Q: What is the target, and where does the binder sit?

Target: MRMTTELRRASVLRSAVREFSGGGFHGTSTVAIARGAKVSQSYLFRFFPSKKAIFLAASAQCVDQIADSLRAAARGLAGDTAMRAMWRAWEAMVEDRALPMMLAQTCAAAAGDPDIARHAAGGWDRLWVAAAEASGMPEPDVARFFAHAMLGVFLVPVDVAADHGRHALSGTSADFRHSLPPGPCGPPGPGGPPTTPTDTRPRYQEPQEQTCPPSAPRSD

Starting binder: MSPYEQGLEEIEELFLRFFRARRESRRRRGAAEDEEEREAVDEAFDAYFARMMREFQEILRRYYLP

Predicted complex (target, then binder):
Amino acid sequence: MRMTTELRRASVLRSAVREFSGGGFHGTSTVAIARGAKVSQSYLFRFFPSKKAIFLAASAQCVDQIADSLRAAARGLAGDTAMRAMWRAWEAMVEDRALPMMLAQTCAAAAGDPDIARHAAGGWDRLWVAAAEASGMPEPDVARFFAHAMLGVFLVPVDVAADHGRHALSGTSADFRHSLPPGPCGPPGPGGPPTTPTDTRPRYQEPQEQTCPPSAPRSD
Amino acid sequence: MSPYEQGLEEIEELFLRFFRARRESRRRRGAAEDEEEREAVDEAFDAYFARMMREFQEILRRYYLP
Repeated sequence: MRMTTELRRASVLRSAVREFSGGGFHGTSTVAIARGAKVSQSYLFRFFPSKKAIFLAASAQCVDQIADSLRAAARGLAGDTAMRAMWRAWEAMVEDRALPMMLAQTCAAAAGDPDIARHAAGGWDRLWVAAAEASGMPEPDVARFFAHAMLGVFLVPVDVAADHGRHALSGTSADFRHSLPPGPCGPPGPGGPPTTPTDTRPRYQEPQEQTCPPSAPRSD
Repeated sequence: MSPYEQGLEEIEELFLRFFRARRESRRRRGAAEDEEEREAVDEAFDAYFARMMREFQEILRRYYLP
């Protein structure tokens, strides 16, 4: 059975995200990507004129999928309740590893390649907008969310430190959750923008949290 | 404060400075009179993003990597 052009392109990008997430831009071959997508390498290049073009497209898809997951998790929520839901969605993505690792590989490559940096800056703009709009939280809280998220991903290295990275991510998750005010378990009530000065002093603890007590309303 | 907490605070401040620079970049882009000015604003922001990523990697190396 012949797949549509859209389905084959999507299959190529899924394979690219998987391969680049593990090997980075320089450590990934287009042969491996084509094999994972079950297409020839020449067919692969009909969609993408270069390895860098594949990387940028995979990076853009990764960013959009992360943004969509954060928005979906925060749907119907606001403030710190939305941020907690977004964090749980992020934790779930880390379990699968491909999207968070692809984002990390994009950031790493951007540090040394101006073309990748240009593309990555646009992607981060979309992530920032998605998180800020979905949560309604002020800039310091959105910055804290991404600081915790990215630290956890960069501490999940590809070799010996895999167990160490899992510990670091678990610690980062507990740390982030404790930096948020207590929130309700259910949807927040009707409200204006949730604003609270951010306390960046984390309190690291092993238990995940009590998730059901009602929270006090935030004040400006 | 532990090195873990200190590094995390540096990352938070780095991202906060970056997001504020992004807002300023969007403001300047909106005020630009032609496409050449908009492109220059975008190039400056892209350069800042690349520096931010290098700084982030340095923080990781300093506090979290052997």

A: It is a putative TetR family transcriptional regulator from Streptomyces sp. SN-593. The 66-residue minibinder lays two helices across a largely hydrophobic helical surface with charged edges. Residues numbered above 100 are the target's. However plausible, all structures and binding effects here are computed, not measured.

Q: The first step is E9P. Which way does binding move?

A: Downward, by prediction. Neither residue at this helix 1 position steadily touches the target, so proline's tendency to disrupt helices is the likely cause.

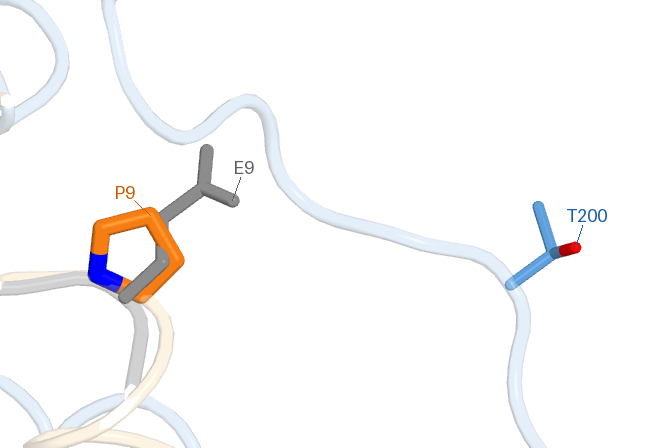
E9P near target Thr200, with the old side chain gray, the new one orange and the target blue. Here and below, any dashes link polar atoms that lie close in one sampled model; the discussion ignores those that don't recur across predictions.

Q: Would L8M/Q57F raise or lower binding?

A: Neither, in the model. On helix 2, Phe57 meets target Cys107, Ala108 and Phe154 where glutamine made little contact, but Met8 on helix 1 loses Ala147. The effects may cancel.

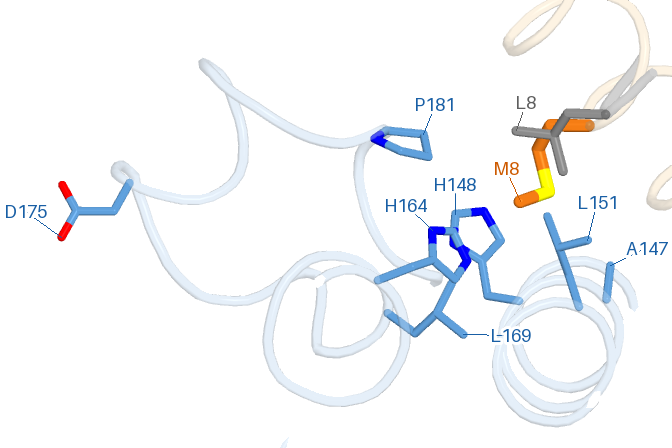
L8M with target Ala147, His148 and Leu151.

Q: Is Y64F tolerated?

A: No, predicted affinity falls sharply. Tyr64, near the end of helix 2, touches target Leu151 and Leu155; phenylalanine keeps only Leu151. The pose shifts and binder Leu8 loses contacts, suggesting the hydroxyl helps seat this end.

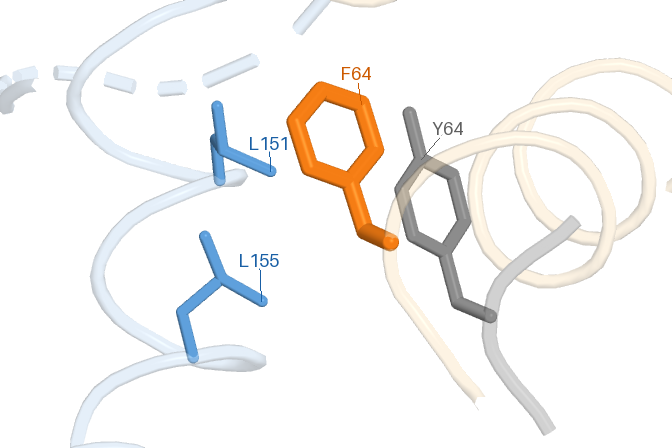
Y64F with target Leu151 and Leu155.

Q: Is R22I/Q57F harmful or helpful?

A: Neither, as computed. Ile22 on helix 1 gains target Trp124 and Phe57 reaches Phe154, but losing Arg22's salt bridge to Asp125 may offset the added hydrophobic contact.

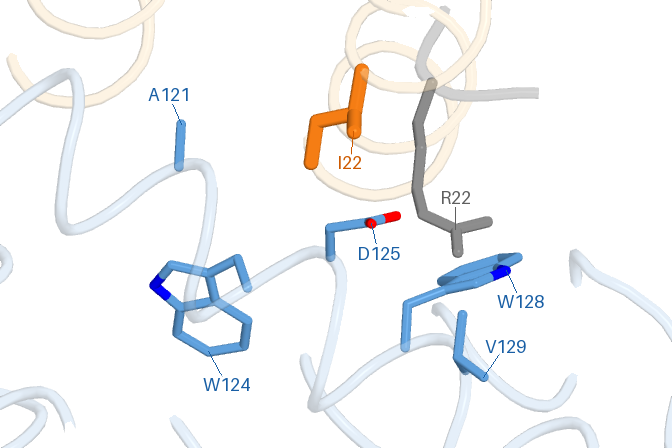
R22I with target Trp124 and Asp125.

Q: Which direction does L8I/R54F take?

A: Downward: modelled binding deteriorates. Branched Ile8 loses target Ala147, and Phe54 on helix 2 gives up arginine's contact with Ala111. Either swap could be responsible.

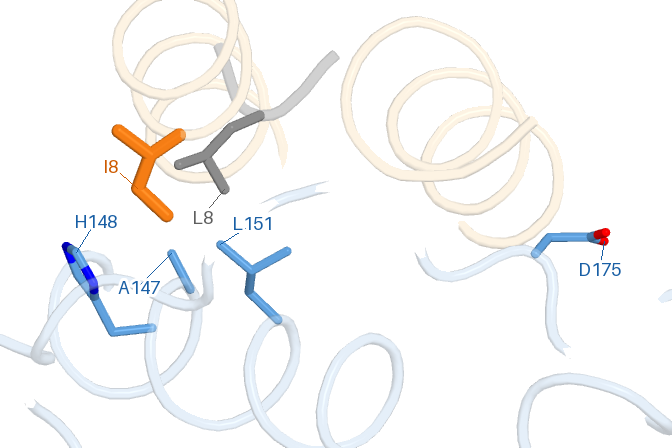
L8I with target Ala147, His148 and Leu151.

Q: Would I11L/Q57F raise or lower binding?

A: Raise it, the prediction says, making this the incumbent, the best design so far and the base for further swaps. Leu11 on helix 1 keeps target Leu151 but loses Ala147, while Phe57 settles against Cys107, Ala108 and Phe154. A ring plausibly suits that nonpolar patch, but earlier pairings with Q57F are neutral, so neither swap earns sole credit. Binder Tyr4's hydrogen bond to Thr172 disappears, as in every preceding step, so it seems dispensable.

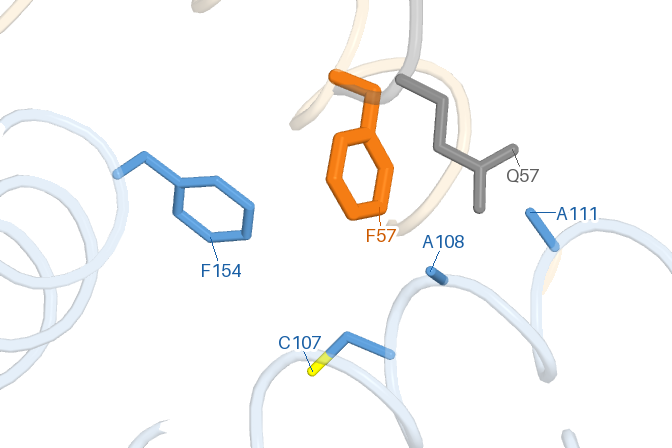
Q57F with target Cys107, Ala108, Ala111 and Phe154.

Q: Is F15Y/L16H tolerated?

A: No, much of the predicted affinity is lost. Midway along helix 1, Tyr15 keeps phenylalanine's hydrophobic neighbours, perhaps burying its hydroxyl at a cost. His16 loses leucine's contacts with target Glu139 and Ala143, and the pose shifts. The blame cannot be divided.

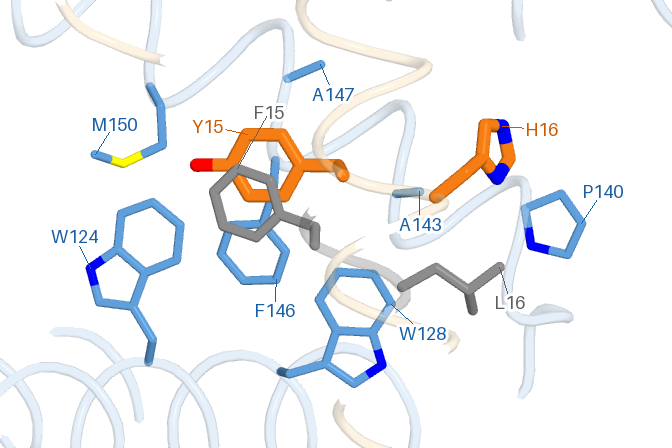
F15Y/L16H with target Trp124, Pro140, Phe146 and Met150.

Q: Does R26K help or harm?

A: Neither, according to the model. Lysine preserves the positive charge and this helix 1 salt bridge to target Asp125.

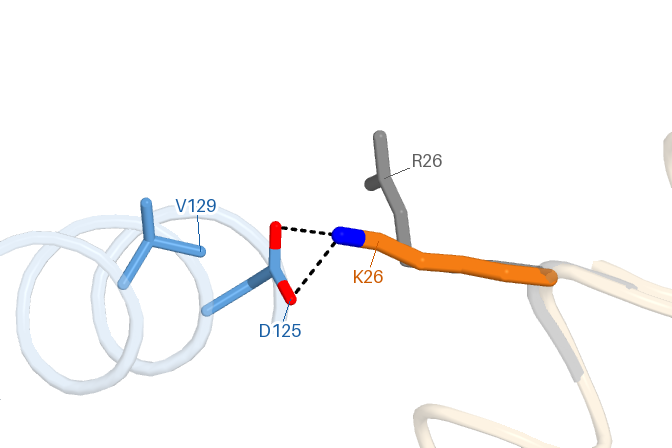
R26K with target Asp125 and Val129, the old binder overlaid on the new pose.

Q: Where does L8P/E12Q send binding?

A: Steeply downward, by prediction. Pro8 loses target Leu151 and probably distorts helix 1. Gln12 trades a salt bridge with Arg144 for hydrogen bonds to that residue and Pro140's backbone, which may also cost something.

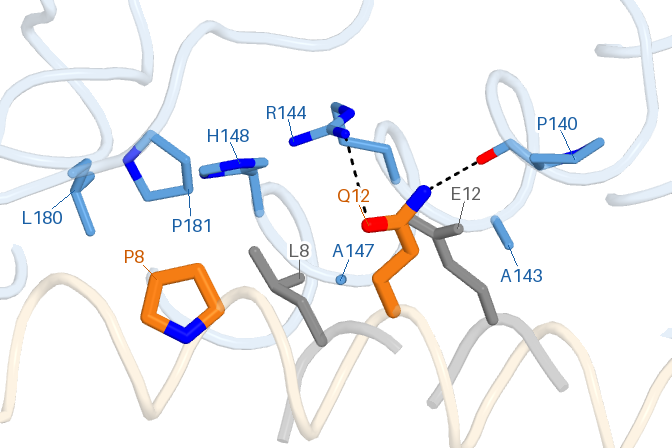
L8P/E12Q with target Pro140, Arg144 and His148.

Q: Against the incumbent, would F49V raise or lower binding?

A: It is expected to lower it. Phe49 on helix 2 spans target Ala117, Ala120, Ala121 and Trp124. Valine reaches only Ala121 and seems too short to cover the patch.

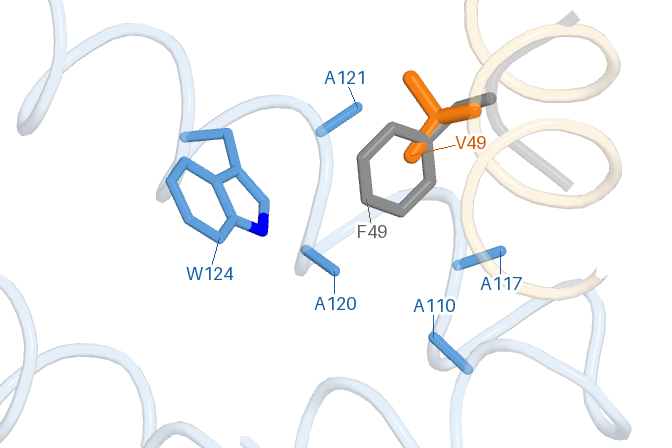
F49V with target Ala117, Ala120, Ala121 and Trp124.

Q: Is A44E tolerated?

A: Yes, with computed affinity about unchanged. The pose shifts, but neither residue at this helix 2 position has a lasting target contact.

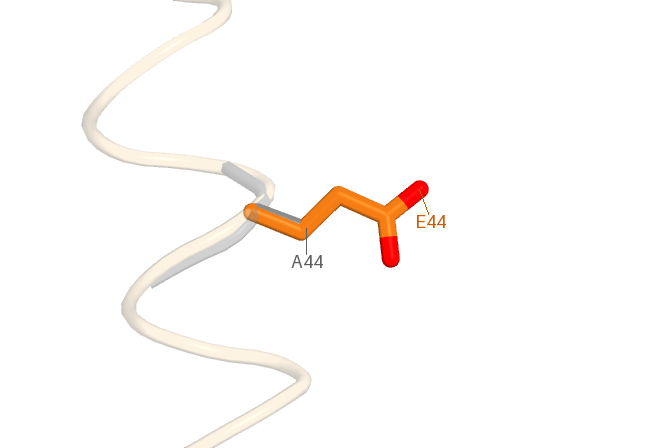
A44E, the old binder overlaid on the new pose, with no target residue close enough to draw.

Q: Is Y4V harmful or helpful?

A: Harmful, in the model. Early in helix 1, Tyr4 rests against target Leu151 and Leu155. Valine loses both and merely grazes Leu180, so the ring's reach probably matters.

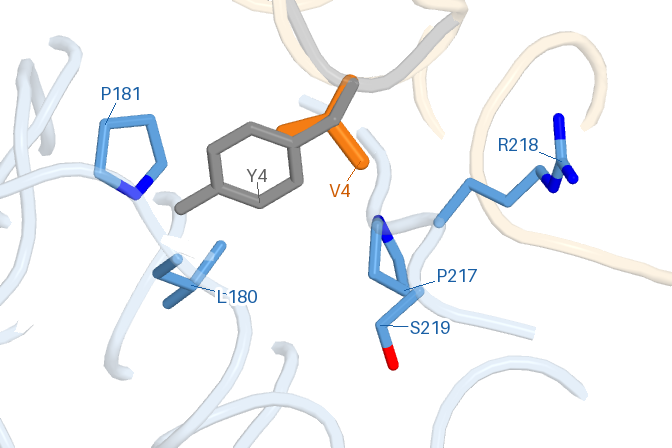
Y4V with target Leu180 and Pro181, the old binder overlaid on the new pose.

Q: Which way does F19G move binding?

A: Upward: predicted binding improves, and this becomes the incumbent. Glycine gives up Phe19's packing against target Trp128, Ala143 and Phe146, and binder Arg20 loses its salt bridge to Glu139. However, the pose shifts, bringing binder Phe18 and Arg22 onto Trp128 and Leu11 onto Ala147. Glycine usually destabilizes helices, but removing the bulky ring may let helix 1 settle better.

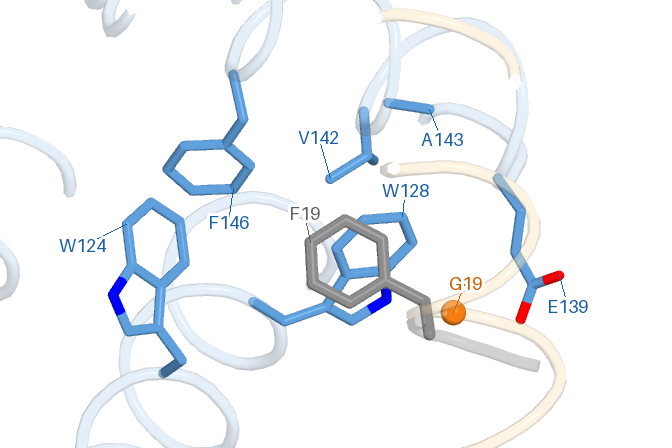
F19G with target Trp128, Glu139, Ala143 and Phe146.

Q: Would D46A raise or lower binding?

A: Neither is predicted. Alanine on helix 2 still touches target Arg118, and binder Asp42 forms a salt bridge with it, perhaps compensating for the removed charge.

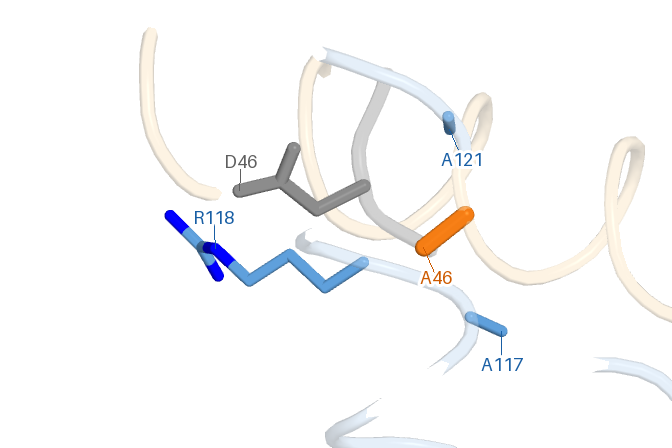
D46A with target Ala117, Arg118 and Ala121.

Q: Is L8R/L11T tolerated?

A: Yes, modelled affinity holds about level. Arg8 keeps target His148 and Leu151, and Thr11 keeps Ala147 and Leu151, presumably through their nonpolar portions. In the shifted pose, binder Tyr4 loses Leu151 while Phe57 gains Leu180 and Pro181.

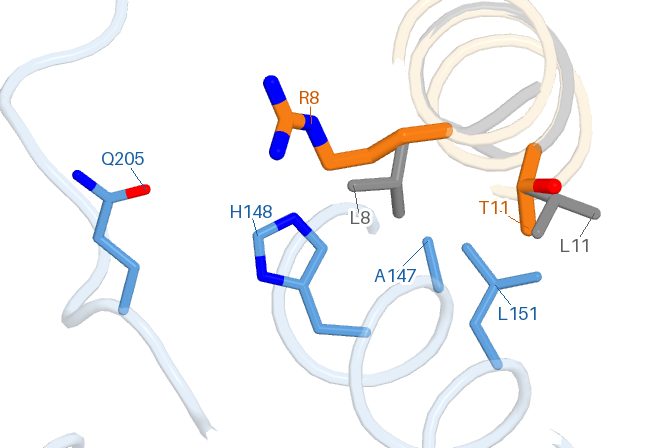
L8R/L11T with target Ala147, His148 and Leu151, the old binder overlaid on the new pose.

Q: Does R23K harm or help?

A: Neither, as computed. Lysine on helix 1 packs less against target Glu139 but retains the salt bridge, suggesting that charge suffices.

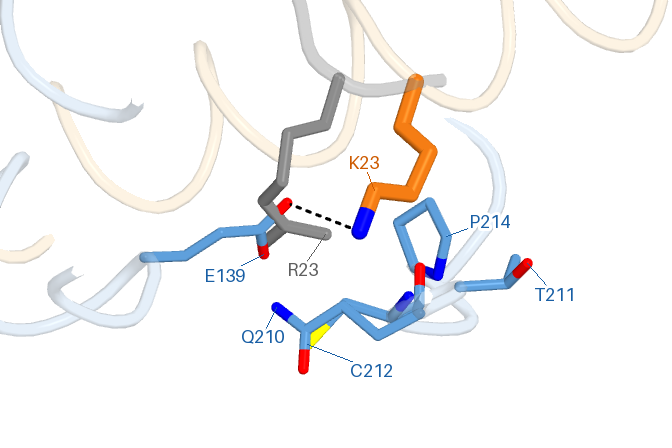
R23K with target Glu139.

Q: What direction does F15V/A50D take?

A: Downward for predicted binding. Val15 loses target Trp124, Phe146 and Met150, while Asp50 on helix 2 only brushes the target, as alanine did. The missing ring is the likelier cause, though the swaps are not separated.

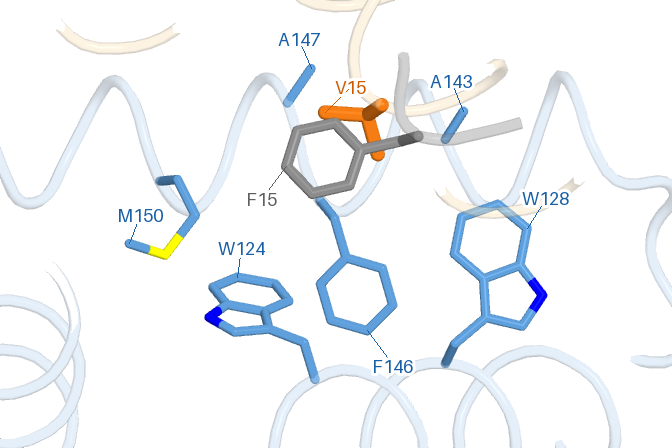
F15V with target Trp124, Phe146 and Met150.

Q: Would L16M raise or lower binding?

A: It is expected to leave it about unchanged, so the incumbent stays. Methionine loses target Glu139 but, being similarly hydrophobic, still covers Pro140 and Ala143.

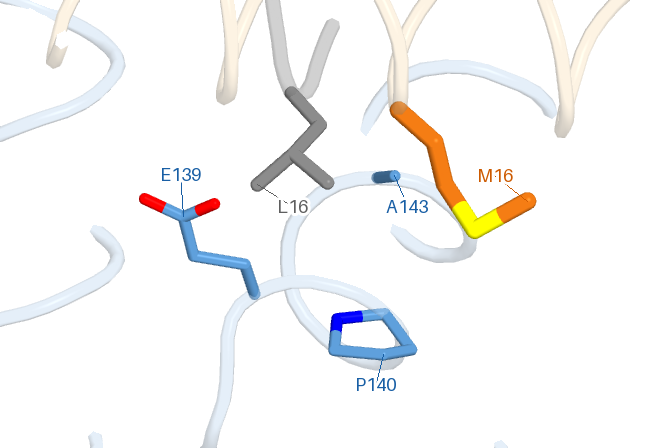
L16M with target Glu139, Pro140 and Ala143.

Q: Which design is best overall?

A: The one carrying I11L/F19G/Q57F, predicted to bind far better than the start, with a confidently modelled interface.

Its sequence: MSPYEQGLEELEELFLRFGRARRESRRRRGAAEDEEEREAVDEAFDAYFARMMREFFEILRRYYLP

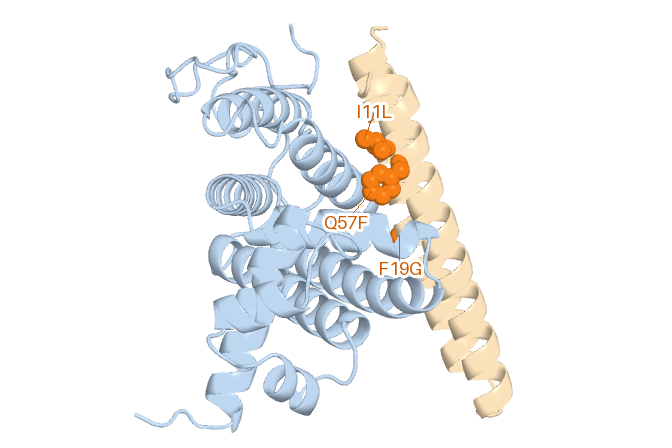
The final complex, with the target pale blue, the binder pale orange and side chains that differ from the start as orange spheres.

Q: What does this target want from a binder?

A: The predictions favor an aromatic core: binder Phe15 against target Trp124, Phe146 and Met150, Phe49 across the Ala117 to Trp124 patch, and Phe57 beside Phe154, in combination with Leu11. They also favor tyrosines at binder positions 4 and 64, near target Leu151, and glycine over phenylalanine at 19, with Phe18 meeting Trp128.

At the edges, the favored design pairs opposite charges: binder Glu12 with Arg144, Arg22 and Arg26 with Asp125, and Arg23 with Glu139. Lysine serves about equally at 23 or 26, as does methionine for leucine at 16.

The predictions argue against proline in helix 1, shrinking Tyr4 or Phe49, and removing Tyr64's hydroxyl. Replacing Phe15 also looks unfavorable, although that evidence comes only from paired swaps.